Side-chain preferences of an antibody Fv against an acyl carrier protein

The surface covered by the antibody is a largely helical face of an acyl carrier protein from Pseudonocardiaceae, where hydrophobic side chains lie among acidic ones. Nothing here has been tested at the bench: the structures and all effects on binding are computed predictions.

Target sequence: MTLALTERMDRIREIVAEHLELEVADLDDDSNFIDVYSADSLALMDVLAALEREWGIEIDQSQFARIVDVRSAYEVVAESASW

Starting Fv: VH: EVQLVESGGGLVKPGGSLRLSCAASGYTFSKSLIHWVRQAPGKGLEWIGYIRVDNLYKHYNEKFKTRFTISVDKAKNSAYLQMNSLRAEDTAVYYCTRVVSISDGTQYWGQGTLVTVSS VL: DIQMTQSPSSLSASVGDRVTITCRASEDISNELAWYQQKPGKVPKLLIYDASSLQTGVPSRFSGTGSGTDYTLTISSLQPEDVATYFCQQLYFGAFTFGQGTKLEIK

Computed backbone of the complex, before any changes:
Amino acid sequence: MTLALTERMDRIREIVAEHLELEVADLDDDSNFIDVYSADSLALMDVLAALEREWGIEIDQSQFARIVDVRSAYEVVAESASW
Amino acid sequence: EVQLVESGGGLVKPGGSLRLSCAASGYTFSKSLIHWVRQAPGKGLEWIGYIRVDNLYKHYNEKFKTRFTISVDKAKNSAYLQMNSLRAEDTAVYYCTRVVSISDGTQYWGQGTLVTVSS
Amino acid sequence: DIQMTQSPSSLSASVGDRVTITCRASEDISNELAWYQQKPGKVPKLLIYDASSLQTGVPSRFSGTGSGTDYTLTISSLQPEDVATYFCQQLYFGAFTFGQGTKLEIK
Repeated sequence: MTLALTERMDRIREIVAEHLELEVADLDDDSNFIDVYSADSLALMDVLAALEREWGIEIDQSQFARIVDVRSAYEVVAESASW
Repeated sequence: EVQLVESGGGLVKPGGSLRLSCAASGYTFSKSLIHWVRQAPGKGLEWIGYIRVDNLYKHYNEKFKTRFTISVDKAKNSAYLQMNSLRAEDTAVYYCTRVVSISDGTQYWGQGTLVTVSS
Repeated sequence: DIQMTQSPSSLSASVGDRVTITCRASEDISNELAWYQQKPGKVPKLLIYDASSLQTGVPSRFSGTGSGTDYTLTISSLQPEDVATYFCQQLYFGAFTFGQGTKLEIK
């Protein structure tokens, strides 16, 4: 369980960093994507699509605005994937 | 440069169906949305829905979700709007638009195609 | 769904006047708002993106301000060619919503 959590969080950080054109080392799990990293919502939709593809899940559109940092991205994915 | 050209508009009777096309040219594949927007005569702009070309994700305005379907053919660089069970209030100019970036304002609009729904 | 309330619905002003048009979003849209100009028989033309950034080729008398839920388009000195309908549009997470438009005329 703890190892699975660590692996899942690392993969989310990698996906976020790739699509926001950041280094993983520069990501903080609690920093707002728009405010801190100057993302726009289209870039966040690309992150969402990549997260869905990674774990074969479908994230309901009503959840899109919840994904504001790495931690909330994990929470939404975990809910959709029944982790 | 990027161009979007709508076609397939015309006169159709209530209850009928029509398929609009949006042919894209001059763009490199990227993460972009193709939107359909309409404007009834003398009225404002109304968003219908979008498709994301690279992963085929779709989102519709709830008003149209049951009657209208957006699709894409990547080989033809074209998007489509299938409209079923048409009503007089669907009479409008239909536009396709492409939004590449909000933060730098990169977006493109077609010229529109007129759909008239009348007995 | 995010609702956009645009006001006024119509406006008559003189050449040289300062004109303001407002849009209010039902929730915070993080400055992801565009302003369009549409002349009769033409497609909408993008004026302002990202709430305040002027599109290339748009005269500097146009400006956008605002944040959160409240946004304003300003024309600093109205010109005869500015007769048009103006729309705001939110673009937050791709679910486009337009204001109803403001028809601007010269008195």

Binder residues are marked HC (heavy chain) or LC (light chain) and numbered sequentially along each chain, not by an antibody scheme; unmarked residues belong to the target. Initially, HC Leu33, HC Val99 and HC Ile102 gather around Leu42, HC Tyr50 rests on Met45, and LC Phe93 covers Ser41, Leu44, Met45, Phe64 and Ala65. Each variant is built on the incumbent, the best design so far, and compared with it. Its mutations are kept only if it takes over.

HC I102R/LC A95S is predicted to bind far more weakly. In CDR-H3, HC Ile102 lies against Asp40 and Leu42, whereas LC Ala95 has no stable contact. Arginine might suit the aspartate but would bring charge to the leucine. The variant has no reliable pose with which to check this.

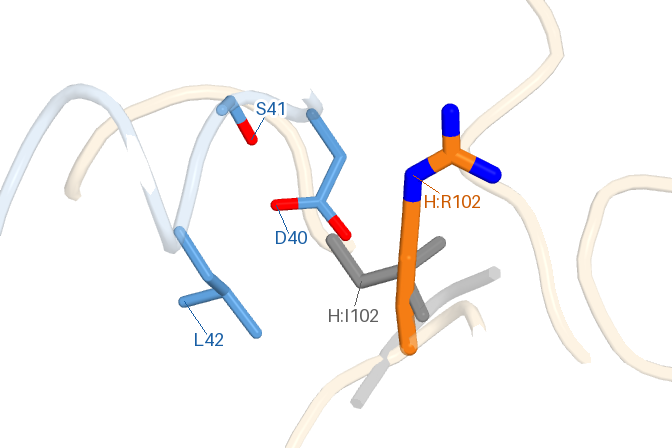
HC I102R beside Asp40, Ser41 and Leu42, with the old side chain gray, the new one orange and target residues blue. Only one of the repeated predictions is pictured each time, with dashes for its possible hydrogen bonds; the text follows the consensus of the predictions, so the two can differ.

HC K31T/S101F also ranks much worse. HC Lys31 in CDR-H1 hydrogen-bonds to His19 and leans on Asp46, while HC Ser101 only grazes Asp40 and Leu42. Threonine may fall short of those partners, or phenylalanine may crowd the interface; the complex is too uncertain to say.

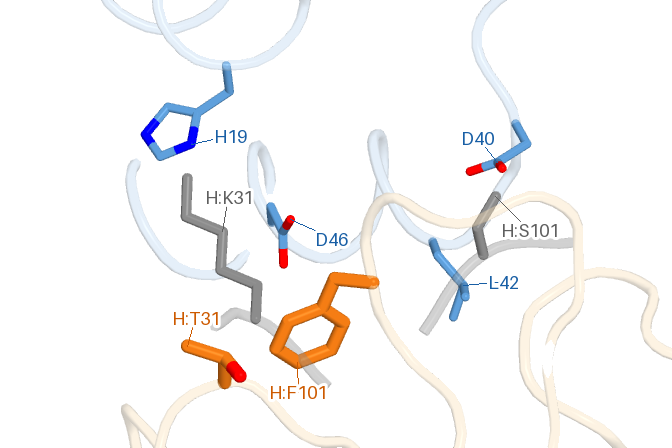
HC K31T/S101F laid onto the earlier pose, with His19, Asp40, Leu42 and Asp46.

HC L33Y/S103E is expected to hurt badly, and yields no dependable pose. Tyrosine puts a polar hydroxyl where HC Leu33 meets Leu42. Glutamate replaces a serine that brushes Asp40, so charge repulsion is another plausible cause.

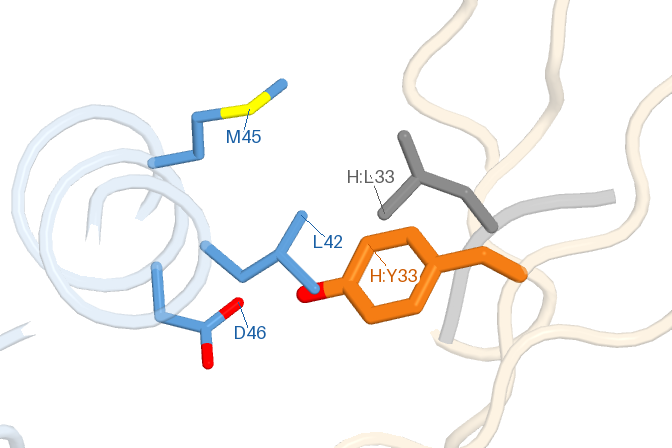
HC L33Y laid onto the earlier pose, with Leu42, Met45 and Asp46.

HC L33I/Y50R is predicted to weaken binding. The isoleucine keeps Leu42 and adds Met45, and the arginine in CDR-H2 still touches Met45. Elsewhere HC Tyr57 gains packing, but HC His59 loses its hydrogen bond to Gln61 and HC Ile102 leaves Leu42. A charged side chain may be a poorer partner for methionine than an aromatic ring.

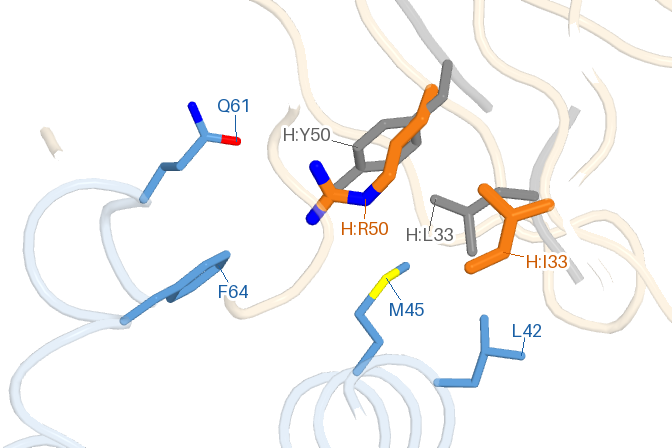
HC L33I/Y50R with Leu42, Met45, Gln61 and Phe64.

For HC H59T/LC E32L, the prediction is much weaker binding. HC His59 bonds to Gln61, and LC Glu32 in CDR-L1 bonds to Ser41 while sitting uncomfortably near Asp40. Leucine removes that like charge but offers no side-chain hydrogen bond. Lost polar contacts could be responsible, although no trustworthy pose emerges.

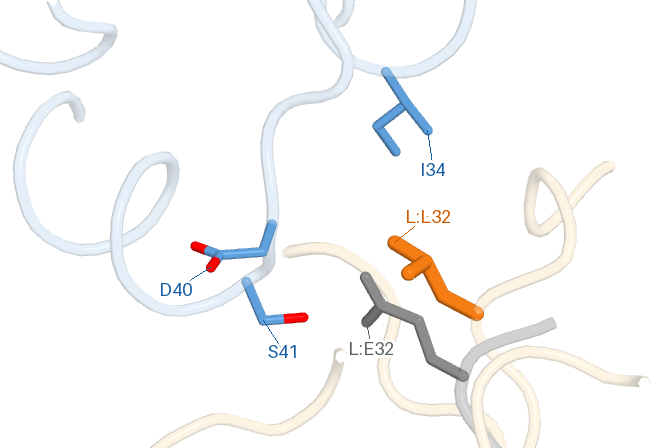
LC E32L with Ile34, Asp40 and Ser41.

HC R52Y/N55K is predicted to bind more tightly and becomes the incumbent. At HC position 52 in CDR-H2, a salt bridge to Asp46 gives way to a hydrogen bond and packing against the same residue. HC Asn55 scarcely reached Ala49, whereas the longer lysine lies along it and forms a salt bridge with Glu52. HC Tyr57 also gains hydrogen bonds to Glu52 and the Ala49 backbone, though the HC His59 bond to Gln61 disappears. Broader coverage of this helix probably explains the gain, which cannot be assigned to either mutation alone.

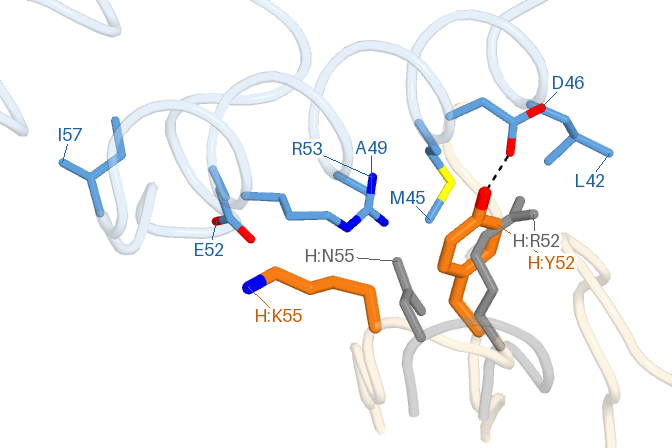
HC R52Y/N55K with Leu42, Met45, Asp46, Ala49, Glu52 and Arg53.

HC S103W/LC F93S is predicted to be very damaging, leaving no credible pose. HC Ser103 now binds Asp40 through a backbone hydrogen bond, which a bulky tryptophan could disturb. In CDR-L3, serine is presumably too small and polar to replace the ring of LC Phe93 over Leu44, Met45 and Phe64.

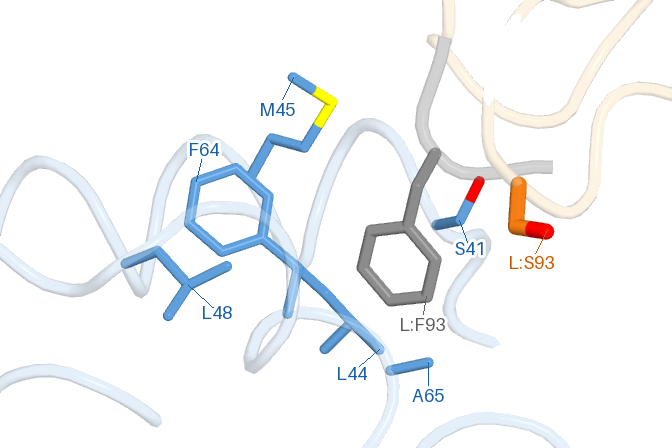
LC F93S laid onto the earlier pose, with Ser41, Leu44, Met45, Leu48, Phe64 and Ala65.

HC L33I/Y57S ranks about level, so the incumbent stays. The isoleucine holds Met45 but not Leu42, and the serine gives up all the hydrogen bonds and packing of HC Tyr57. New contacts from HC Tyr52 to Ala49 and HC His59 to Gln61 may compensate. Even so, the contacts do not readily explain why so large a loss costs so little.

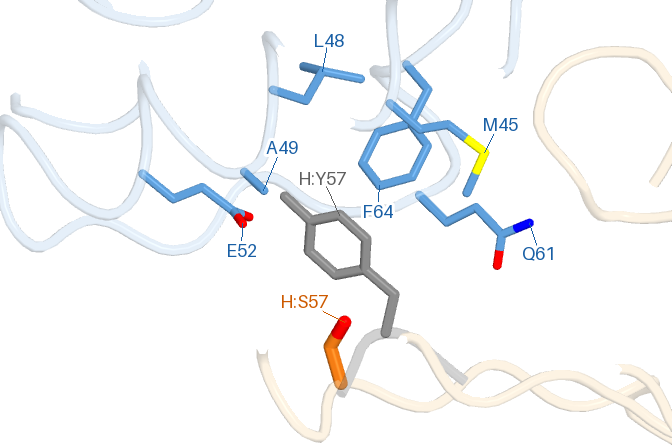
HC Y57S with Met45, Leu48, Ala49, Glu52, Gln61 and Phe64.

HC Y52N/S103N ranks far worse and cannot be placed with confidence. Asparagine can donate hydrogen bonds, but may be too short to reproduce the contact of HC Tyr52 with Asp46. The second asparagine could equally unsettle the loop beside Asp40.

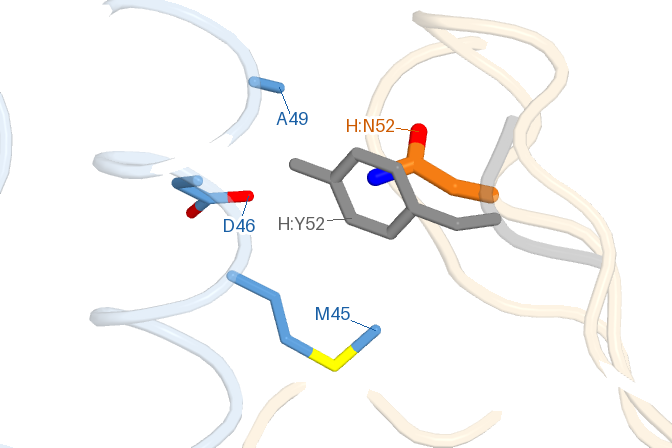
HC Y52N laid onto the earlier pose, with Met45, Asp46 and Ala49.

HC K31P/L33F is predicted to be tolerated, without displacing the incumbent. Proline abandons the lysine's contact with Asp46, and phenylalanine keeps Met45 while losing Leu42. CDR-H1 thus appears fairly permissive in this background, even toward an aromatic ring at HC position 33.

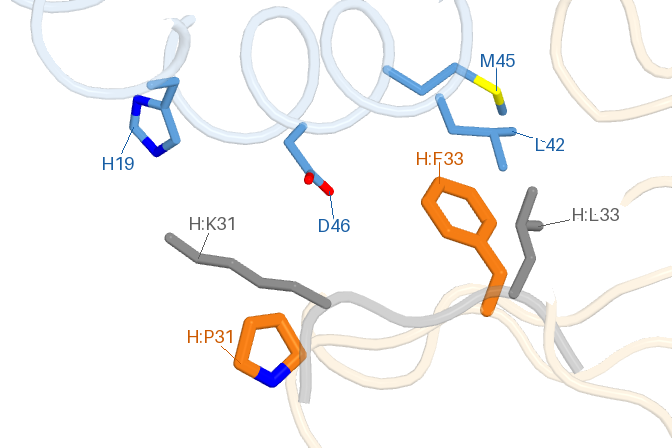
HC K31P/L33F with His19, Leu42, Met45 and Asp46.

HC L56E/LC E32K is predicted to strengthen binding, and both mutations are carried forward. HC position 56 has no stable contact before or after. At LC position 32, lysine gives up the bonds to Ser41 but removes the like charge near Asp40, packs against Ile34 and bonds to the Ser38 backbone. HC Tyr52 meanwhile spreads over Leu42 and Met45 as other heavy-chain contacts there recede. The charge reversal near Asp40 is the likelier source of the gain, although it is not tested alone.

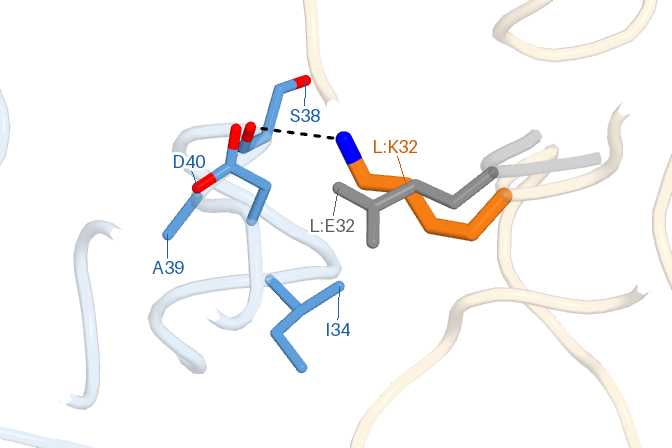
LC E32K with Ile34, Ser38, Ala39 and Asp40, the old binder laid onto the new pose.

HC Y57G/LC F93Y is expected to hurt severely, and no reliable complex results. Glycine strips away a ring that now spans Met45, Leu48, Ala49, Glu52, Gln61 and Phe64, and it may loosen the loop. Tyrosine at LC position 93 adds a hydroxyl to a mostly nonpolar patch. The earlier tolerance of serine at HC position 57 casts some suspicion on the light-chain mutation.

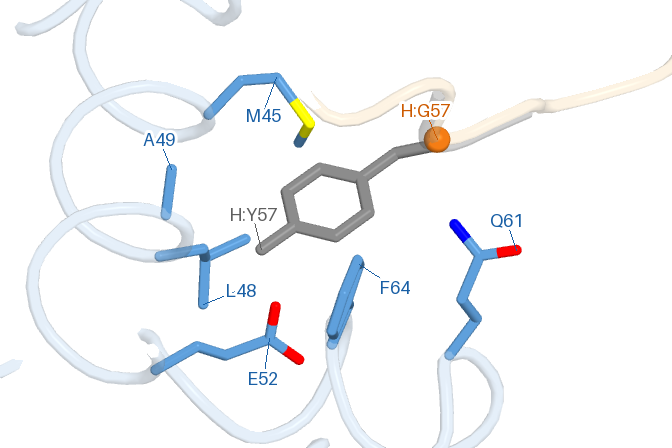
HC Y57G laid onto the earlier pose, with Met45, Leu48, Ala49, Glu52, Gln61 and Phe64.

With HC Y57E/LC F93W, predicted binding is again far weaker and the pose unresolved. Glutamate would face Glu52, to which HC Tyr57 was hydrogen-bonded, and tryptophan may be too large for the site that LC Phe93 fills. Either could suffice.

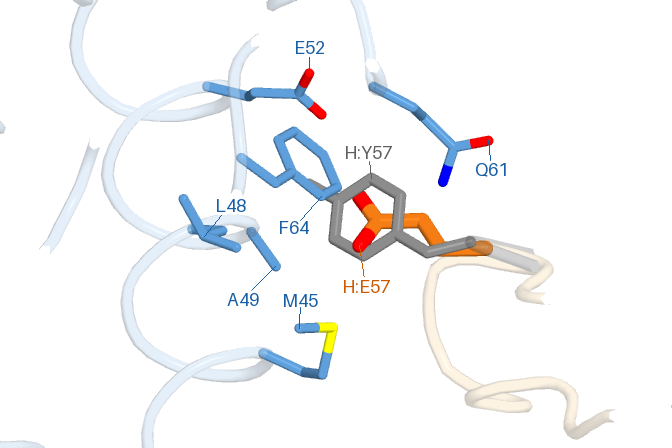
HC Y57E laid onto the earlier pose, with Met45, Leu48, Ala49, Glu52, Gln61 and Phe64.

HC Y52F/LC Y92H ranks much worse. Phenylalanine preserves the packing on Leu42, Met45 and Asp46, and histidine in CDR-L3 preserves that on Ile34. However, the tyrosines' hydrogen bonds to Asp46 and Asp35, respectively, are gone, and HC Asp54 now lies close to the like charge of Asp46. This suggests that at least one of the two hydroxyls matters considerably.

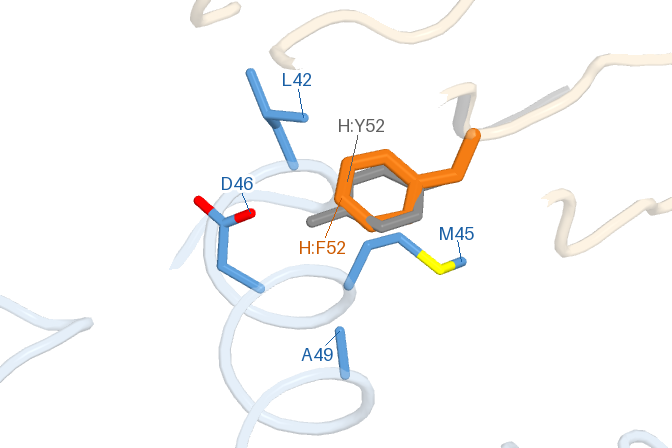
HC Y52F with Leu42, Met45, Asp46 and Ala49.

HC Y52L/LC F93E is predicted to weaken binding greatly, with no convincing pose. Leucine cannot hydrogen-bond to Asp46 as the tyrosine does, and glutamate would press a charge against Leu44, Met45 and Phe64.

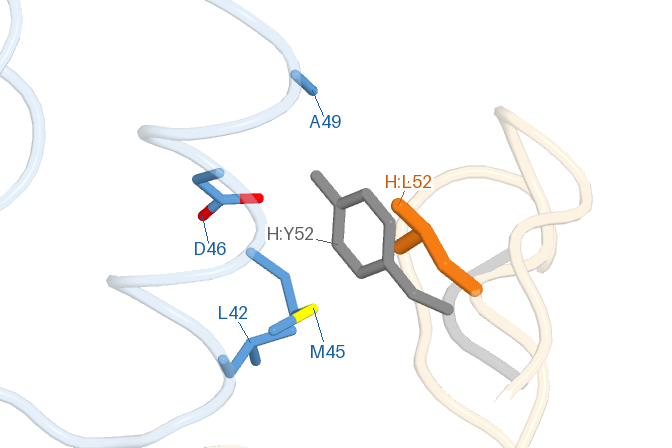
HC Y52L laid onto the earlier pose, with Leu42, Met45, Asp46 and Ala49.

HC L33N/Y52E is predicted to be highly damaging. The asparagine retains only a glancing contact with Leu42, as does the glutamate with Asp46. The binder shifts, and HC Lys55 leaves Ala49 and Glu52 and pairs with Glu18. Lost hydrophobic cover and repulsion from Asp46 plausibly drive the move.

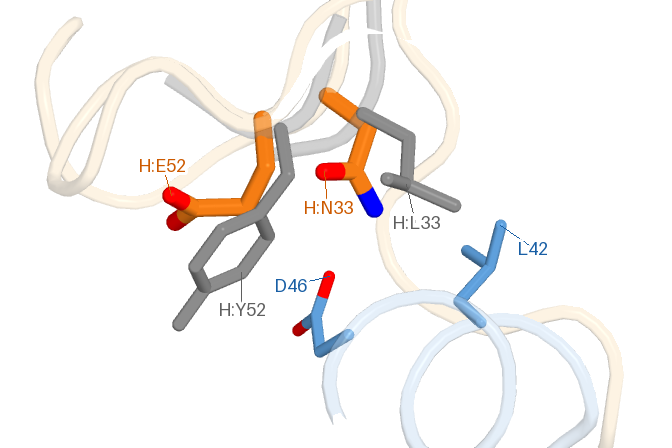
HC L33N/Y52E with Leu42 and Asp46, the old binder laid onto the new pose.

The best design overall carries HC R52Y/N55K/L56E and LC E32K. It ranks far better than the starting Fv, and its modelled interface is moderately confident.

Final Fv: VH: EVQLVESGGGLVKPGGSLRLSCAASGYTFSKSLIHWVRQAPGKGLEWIGYIYVDKEYKHYNEKFKTRFTISVDKAKNSAYLQMNSLRAEDTAVYYCTRVVSISDGTQYWGQGTLVTVSS VL: DIQMTQSPSSLSASVGDRVTITCRASEDISNKLAWYQQKPGKVPKLLIYDASSLQTGVPSRFSGTGSGTDYTLTISSLQPEDVATYFCQQLYFGAFTFGQGTKLEIK

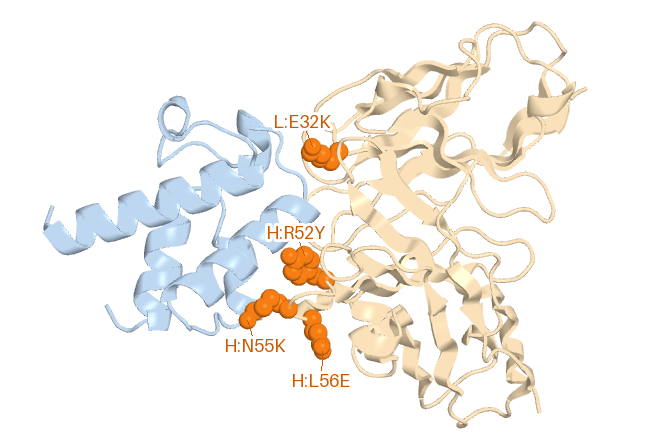
The final complex, with the target pale blue, the binder pale orange and side chains that differ from the start as orange spheres.

The predictions favor a binder that covers the hydrophobic center of this face and offers hydrogen-bond donors or positive charge to the acids around it. Phenylalanine is preferred at LC position 93, over Leu44, Met45 and Phe64, and tyrosine at HC position 52, where it both covers Leu42 and Met45 and bonds to Asp46. Lysines suit HC position 55, opposite Glu52, and LC position 32, near Ile34 and Ser38. LC Tyr92 is worth retaining for Asp35, as are HC Ile102 and HC Ser103 for Asp40. HC position 33 accepts several nonpolar side chains, and HC Tyr57 may be less essential than its broad contact suggests. Since every mutation was tested in a pair, these preferences remain inferences. They argue against acidic residues facing Asp40, Asp46 or Glu52, polar or charged groups on the hydrophobic center, and added bulk in CDR-H3.